Researcher: The target is a lipocalin-like domain-containing protein from Actinomycetes.

Target sequence: MNPDELRKDLVGAWRLVSYRATAVEDGEVVEPFGPRPQGLITYTPGGHMSAQIMRPRRPLFRHGRLEQGLPEELTAAAGGYLAYAGTYEIPEDDLVLHHVELSLFPNWVGTTLARVAGRDGDRLTLSLPEPALIWGARRTGVLVWERAR

Starting minibinder: GLEEEIELVKEWIEDLEQLKEVIEAYYYGNKAELKETEEKLKEVGGGGLAEYYKEEIEELKEWIAENKSEIKFVERYIAENEKLLKALEEALQ

Computed backbone of the complex, before any changes:
Amino acid sequence: MNPDELRKDLVGAWRLVSYRATAVEDGEVVEPFGPRPQGLITYTPGGHMSAQIMRPRRPLFRHGRLEQGLPEELTAAAGGYLAYAGTYEIPEDDLVLHHVELSLFPNWVGTTLARVAGRDGDRLTLSLPEPALIWGARRTGVLVWERAR
Amino acid sequence: GLEEEIELVKEWIEDLEQLKEVIEAYYYGNKAELKETEEKLKEVGGGGLAEYYKEEIEELKEWIAENKSEIKFVERYIAENEKLLKALEEALQ
């Protein structure tokens, strides 16, 4: 899909269907955010995006205030969540760049995250352009999305 | 070289240990919620609220089993990398 077509196709909101990472060496599949992860990614016509992905069943905090979280509660809450927002551009066919302005993981602030976009019927795939170390092996990561209603 | 590989494998083991801690937080959190939900079920008689708690209990048991399975996956990779580390350290000698 060329940049103009992909931009029009991306605009809107998408719910996460799955996130799977496949080992390059032996094809072993893991789900880094567990089975049935939840997520929402939004692309605006004005060139902004926001992404959130979380593990299901993040344990509730014992106290009702975030700042009162126990270390293990904070570990689960943050360790099971991906959140960032910023701008996006499509410099070439099927390539989406996310220019990160806000991020739960502070090391991503001011960086660019690349995704390879694809379609599988009505579903959008966003995949890592290169394998990464995920769960003890070099794995290719693929997120599958469907349009939010 | 060998020394660089040894350091990378040590870093991989540390990353896996930290991942295990995250998943363990889920495991123990879900077990605590299961205990609380079981107590709530005992406090209610029957009807829709009891059925709601029963469904919640079954779902929590499924997530606890998934957390345990994930912990086992991570433990296997830790063990494999510890064996690799030992072999690399022996080759360096």

Modeller: All structures and binding outcomes here are computed rather than measured.

Researcher: Binder V22 rests against target T75 and G79, and binder W63 against target P35, R36, P56 and R57. Is V22H+W63M favourable for binding?

Modeller: No, it is predicted to be very unfavourable. The variant has no reliable placement. Losing the broad aromatic ring may be costly, but this round cannot separate the mutations.

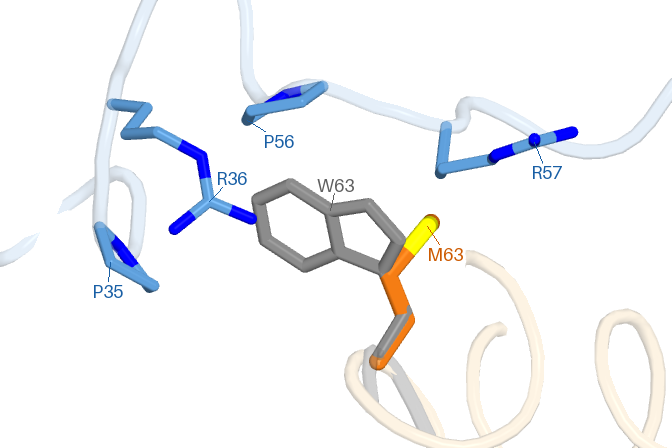
W63M is overlaid on the earlier pose, with the old side chain gray, the new one orange, and target P35, R36, P56 and R57 blue. Dashes in these pictures mark polar contacts in a single prediction; the text follows the consensus of the predictions, so the two can differ.

Researcher: Binder D15 only grazes target L133. Summarise the binding consequence of D15L.

Modeller: Predicted binding is essentially unaltered, so the current lead stays. Leucine also just brushes L133, probably too lightly for its hydrophobicity to matter.

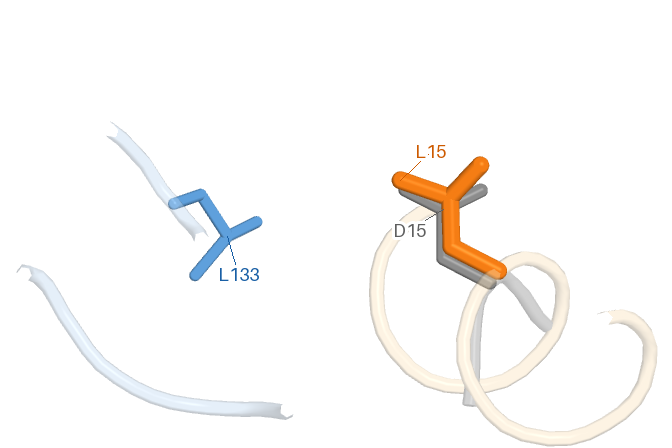
D15L is shown beside target L133.

Researcher: Binder L16 lies against target W135 and G136, while binder E59 skims target R57. Does binding survive L16F+E59M intact?

Modeller: No, it weakens sharply in the prediction, leaving no dependable pose. Phenylalanine may crowd its site, and methionine removes a negative charge near the arginine.

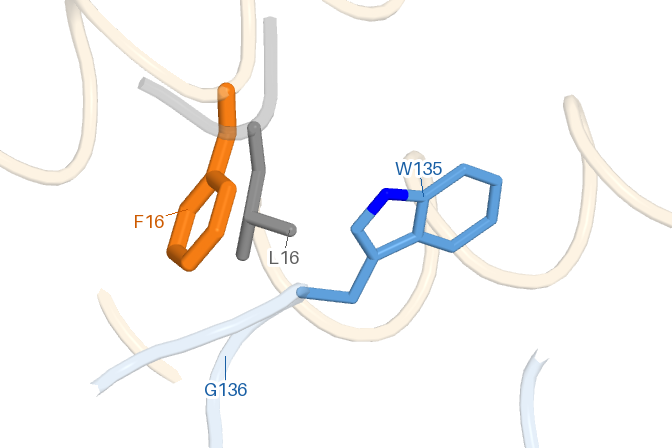
L16F is shown with target W135 and G136.

Researcher: Binder G29 and N67 lightly touch target P59 and R55, respectively. Rate G29V+N67V: helps, hurts, or neutral?

Modeller: It hurts predicted binding. The branched valines might fit poorly, but the placement is too uncertain for contacts to explain the loss.

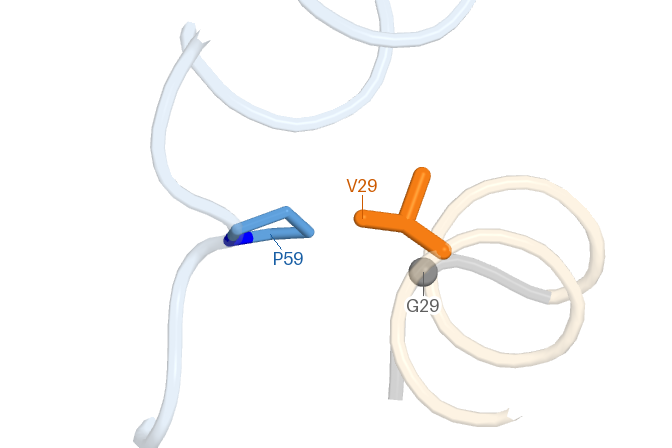
G29V is shown beside target P59.

Researcher: Back at the leucine against target W135 and G136, is L16F alone harmful or helpful to the complex?

Modeller: Harmful, as modelled, again without a trustworthy pose. The rigid ring probably fits less well than leucine. The drop is smaller than with L16F+E59M, suggesting that E59M adds a cost there.

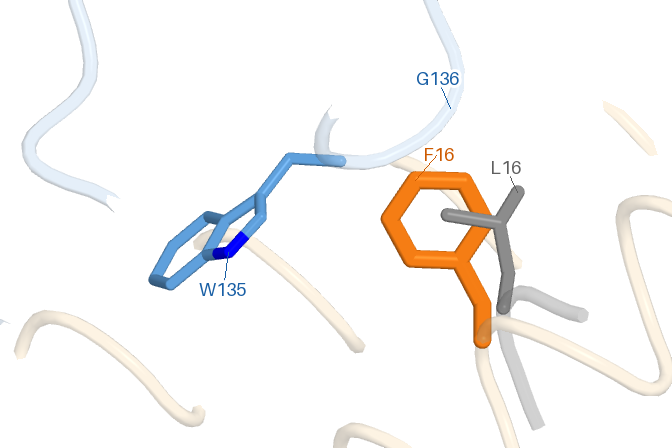
L16F appears next to target W135 and G136.

Researcher: Binder L16 and I23 both contact target W135 from the first helix. How does L16H+I23W stack up against the current lead?

Modeller: Far behind it on predicted binding, with no clear placement. Both mutations replace aliphatic side chains with rings, which may fit badly around the target's tryptophan.

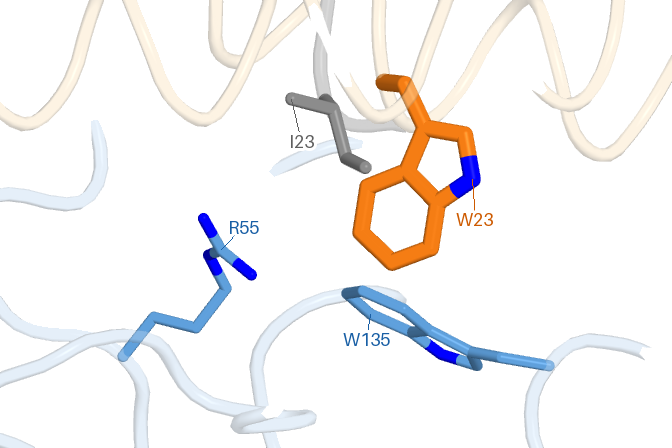
I23W is shown with target R55 and W135.

Researcher: Binder W63 covers the target's proline and arginine patch. Binder E70 forms a salt bridge with target R55 and touches W135. Is W63Q+E70D a favourable change?

Modeller: No, the prediction is strongly unfavourable, and the new contacts are uncertain. Glutamine lacks the aromatic face, and the shorter aspartate may struggle to reach R55. Either could matter.

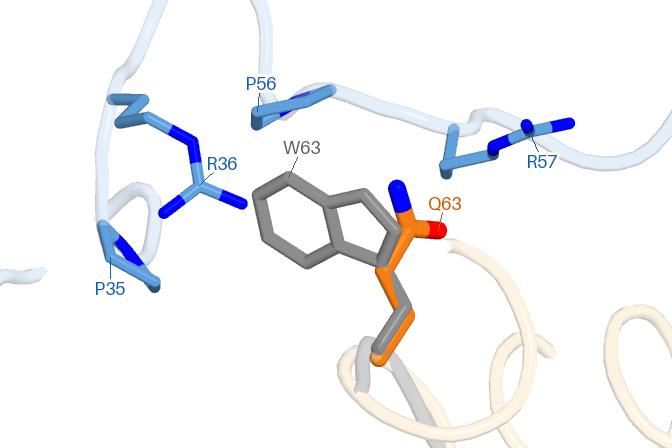
W63Q is overlaid on the earlier pose with target P35, R36, P56 and R57.

Researcher: Binder E70 and R76 form salt bridges with target R55 and E28, respectively. Summarise the effect of E70A+R76Y.

Modeller: Greatly reduced binding is predicted, with no convincing pose. Removing both charge pairs is a plausible cause, though their separate contributions are unknown.

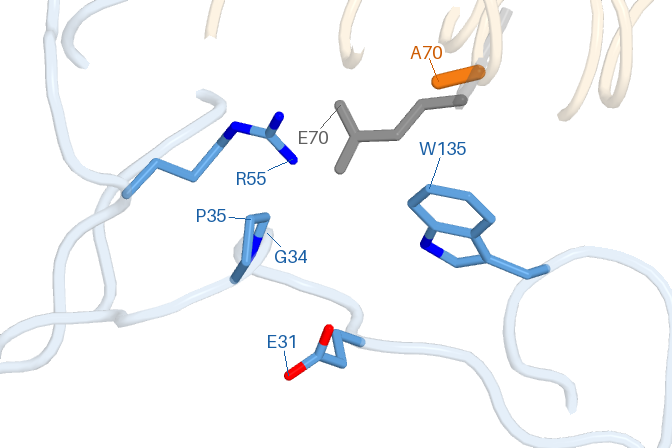
E70A is overlaid on the earlier pose near target P35, R55 and W135.

Researcher: Does binding survive L16M, another replacement for the leucine against target W135 and G136?

Modeller: Yes, it is predicted to stay about intact, and the current lead is unchanged. Methionine keeps both contacts, although binder V74 loses touch with target W135. A flexible chain seems to fit where rings may not.

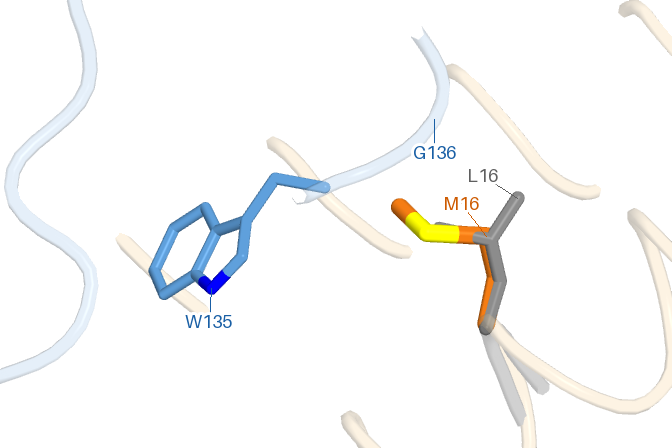
L16M is shown with target W135 and G136.

Researcher: Binder E56 forms a salt bridge with target R57, and binder E62 grazes target R36. Does E56Y+E62M help, hurt, or leave binding alone?

Modeller: It hurts badly in the prediction, and no reliable pose emerges. Removing these acids probably weakens attraction to this arginine-rich surface.

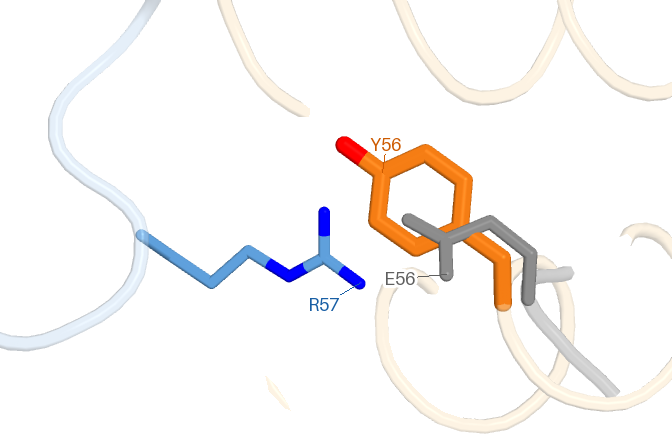
E56Y is overlaid on the earlier pose beside target R57.

Researcher: Binder E66, on the second helix, rests on target P35. Is E66Y harmful or helpful?

Modeller: Helpful, by prediction, and it joins the current lead. Tyrosine touches target G34 as well as P35. Its flat ring likely suits this glycine and proline loop better than a charged side chain does.

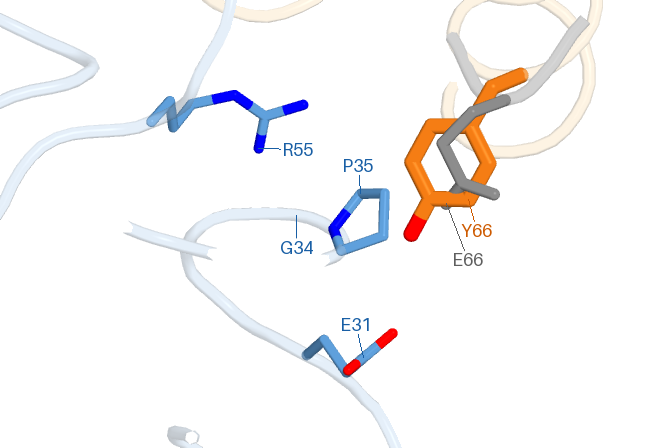
E66Y is shown with target E31, G34, P35 and R55.

Researcher: Binder L19 contacts target W135. Binder Y77 hydrogen-bonds to target E28 and touches G136. How does L19V+Y77K compare with the current lead?

Modeller: Far ahead on predicted binding, so both mutations carry forward. Valine still meets W135, and lysine forms a salt bridge with E28. Binder W12 gains contact with target G136, while binder D15 settles against target L133 and hydrogen-bonds to the W135 backbone. Binder V22 loses target T75, and binder R76 loses its bridge to E28.

The smaller valine may let the target's loop sit closer while lysine takes over the charge pairing, but neither effect is isolated.

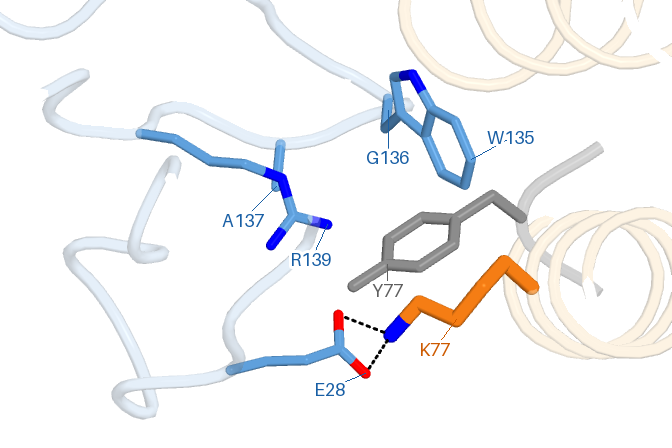
Y77K is shown with target E28, W135, G136 and R139.

Researcher: With binder V19 against target W135 and binder K77 paired with target E28, is V19A+K77Y favourable?

Modeller: No, it is computed to be very unfavourable, so V19 and K77 stay. Alanine still touches W135, and tyrosine contacts E28 with a hydrogen bond. The lost salt bridge, thinner cover over W135, or both could explain the fall.

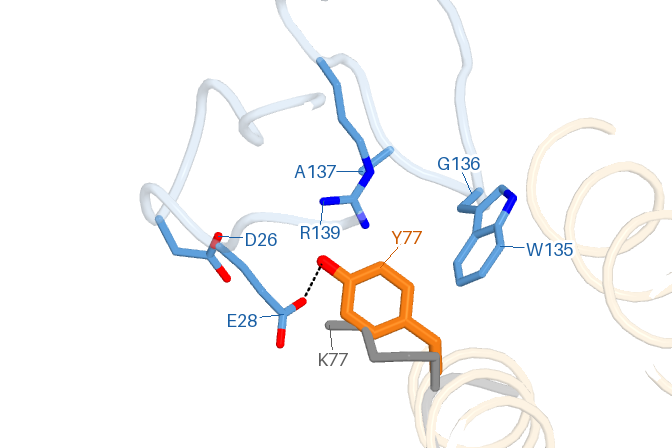
K77Y is shown with target E28, W135, G136 and R139.

Researcher: Binder W12 touches target G136, and binder W63 still covers target P35, R36, P56 and R57. Summarise what W12A+W63Y does to binding.

Modeller: Enhanced binding is predicted, and this becomes the current lead. Alanine keeps the G136 contact. Tyrosine lies against P35, P56 and R57 and hydrogen-bonds to R36. A ring with a hydroxyl may suit that patch, though trimming W12 could also contribute.

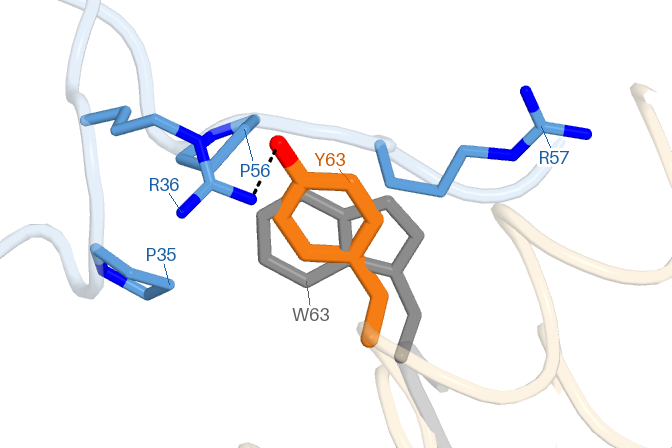
W63Y is shown with target P35, R36, P56 and R57.

Researcher: Binder V22 touches target G79, and binder E33 forms a salt bridge with target R57. Does binding survive V22I+E33D intact?

Modeller: Yes, predicted binding is about the same, so the current lead stays. Isoleucine keeps the G79 contact. Aspartate gives up R57 but meets target L60 and hydrogen-bonds to its backbone, which may compensate.

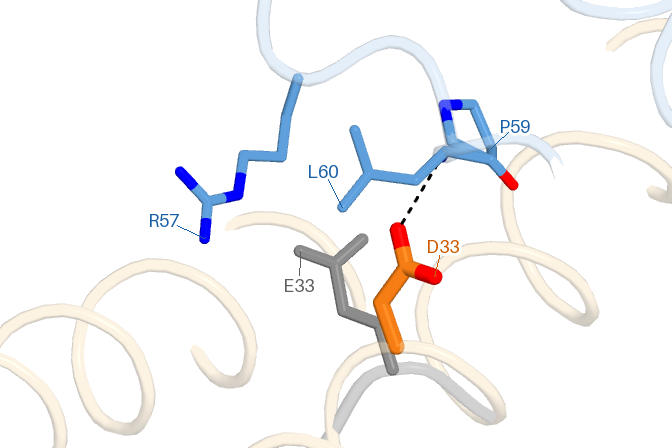
E33D is shown with target R57, P59 and L60.

Researcher: Binder V22 meets target G79. Binder Y26 spans target R55, R57, R58, P59, A76 and G80, hydrogen-bonding to the A76 backbone. How does V22H+Y26I stack up?

Modeller: Roughly level in the prediction, and it is not carried forward. Histidine touches target A76 and G79, while isoleucine keeps only R55, P59 and A76. Binder E33 gains a hydrogen bond to the target L60 backbone, perhaps offsetting the losses. Histidine's acceptance here points towards W63M as the trouble in the first round, although the surrounding sequence differs.

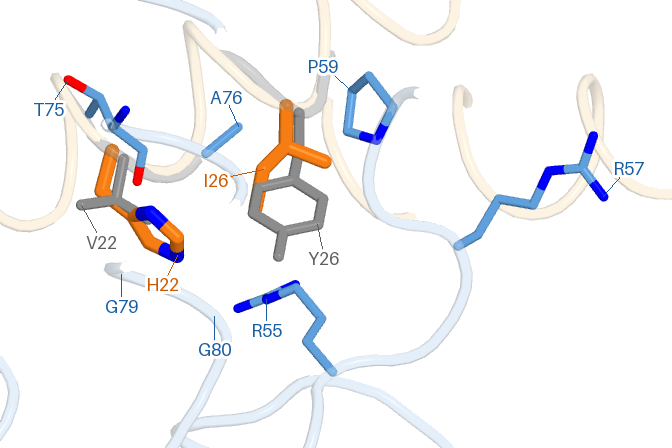
V22H+Y26I is shown with target R55, R57, P59, A76 and G79.

Researcher: Which design is best overall?

Modeller: The one carrying W12A+L19V+W63Y+E66Y+Y77K. Its predicted binding is far better than the start's, and its interface is modelled with confidence.

Final sequence: GLEEEIELVKEAIEDLEQVKEVIEAYYYGNKAELKETEEKLKEVGGGGLAEYYKEEIEELKEYIAYNKSEIKFVERKIAENEKLLKALEEALQ

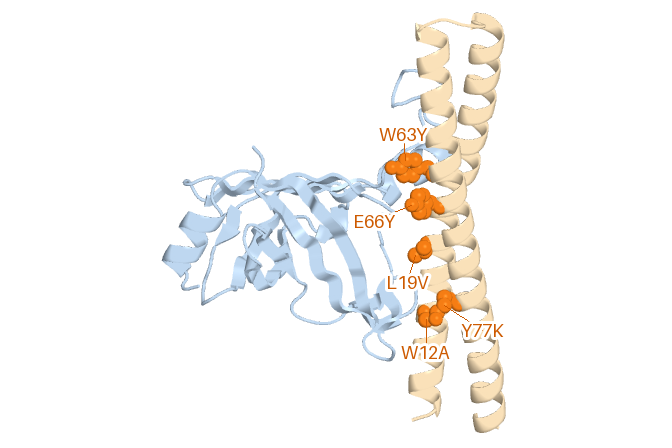
The final complex shows the target in pale blue and the binder in pale orange, with side chains that differ from the start as orange spheres.

Researcher: What does this target want from a binder?

Modeller: The predictions favour aliphatic side chains around target W135, supplied by binder L16, V19, I23 and V74, with F73 alongside. Methionine is tolerated at 16, and binder D15 hydrogen-bonds to the backbone of that target loop. They favour aromatic rings near target P35: tyrosine at binder 66 and, in combination with A12, at 63.

They also favour complementary charges, with binder E33, E56 and E59 facing target R57, binder E70 facing target R55, and binder K77 facing target E28. Binder positions 22, 26 and 33 appear to allow some variation.

The predictions argue against phenylalanine at binder 16. On evidence from paired mutations only, they also discourage histidine at 16 with tryptophan at 23, valines at 29 and 67, alanine at 19 with tyrosine at 77, losing the ring at 63, and removing the acids at 56, 59 or 70.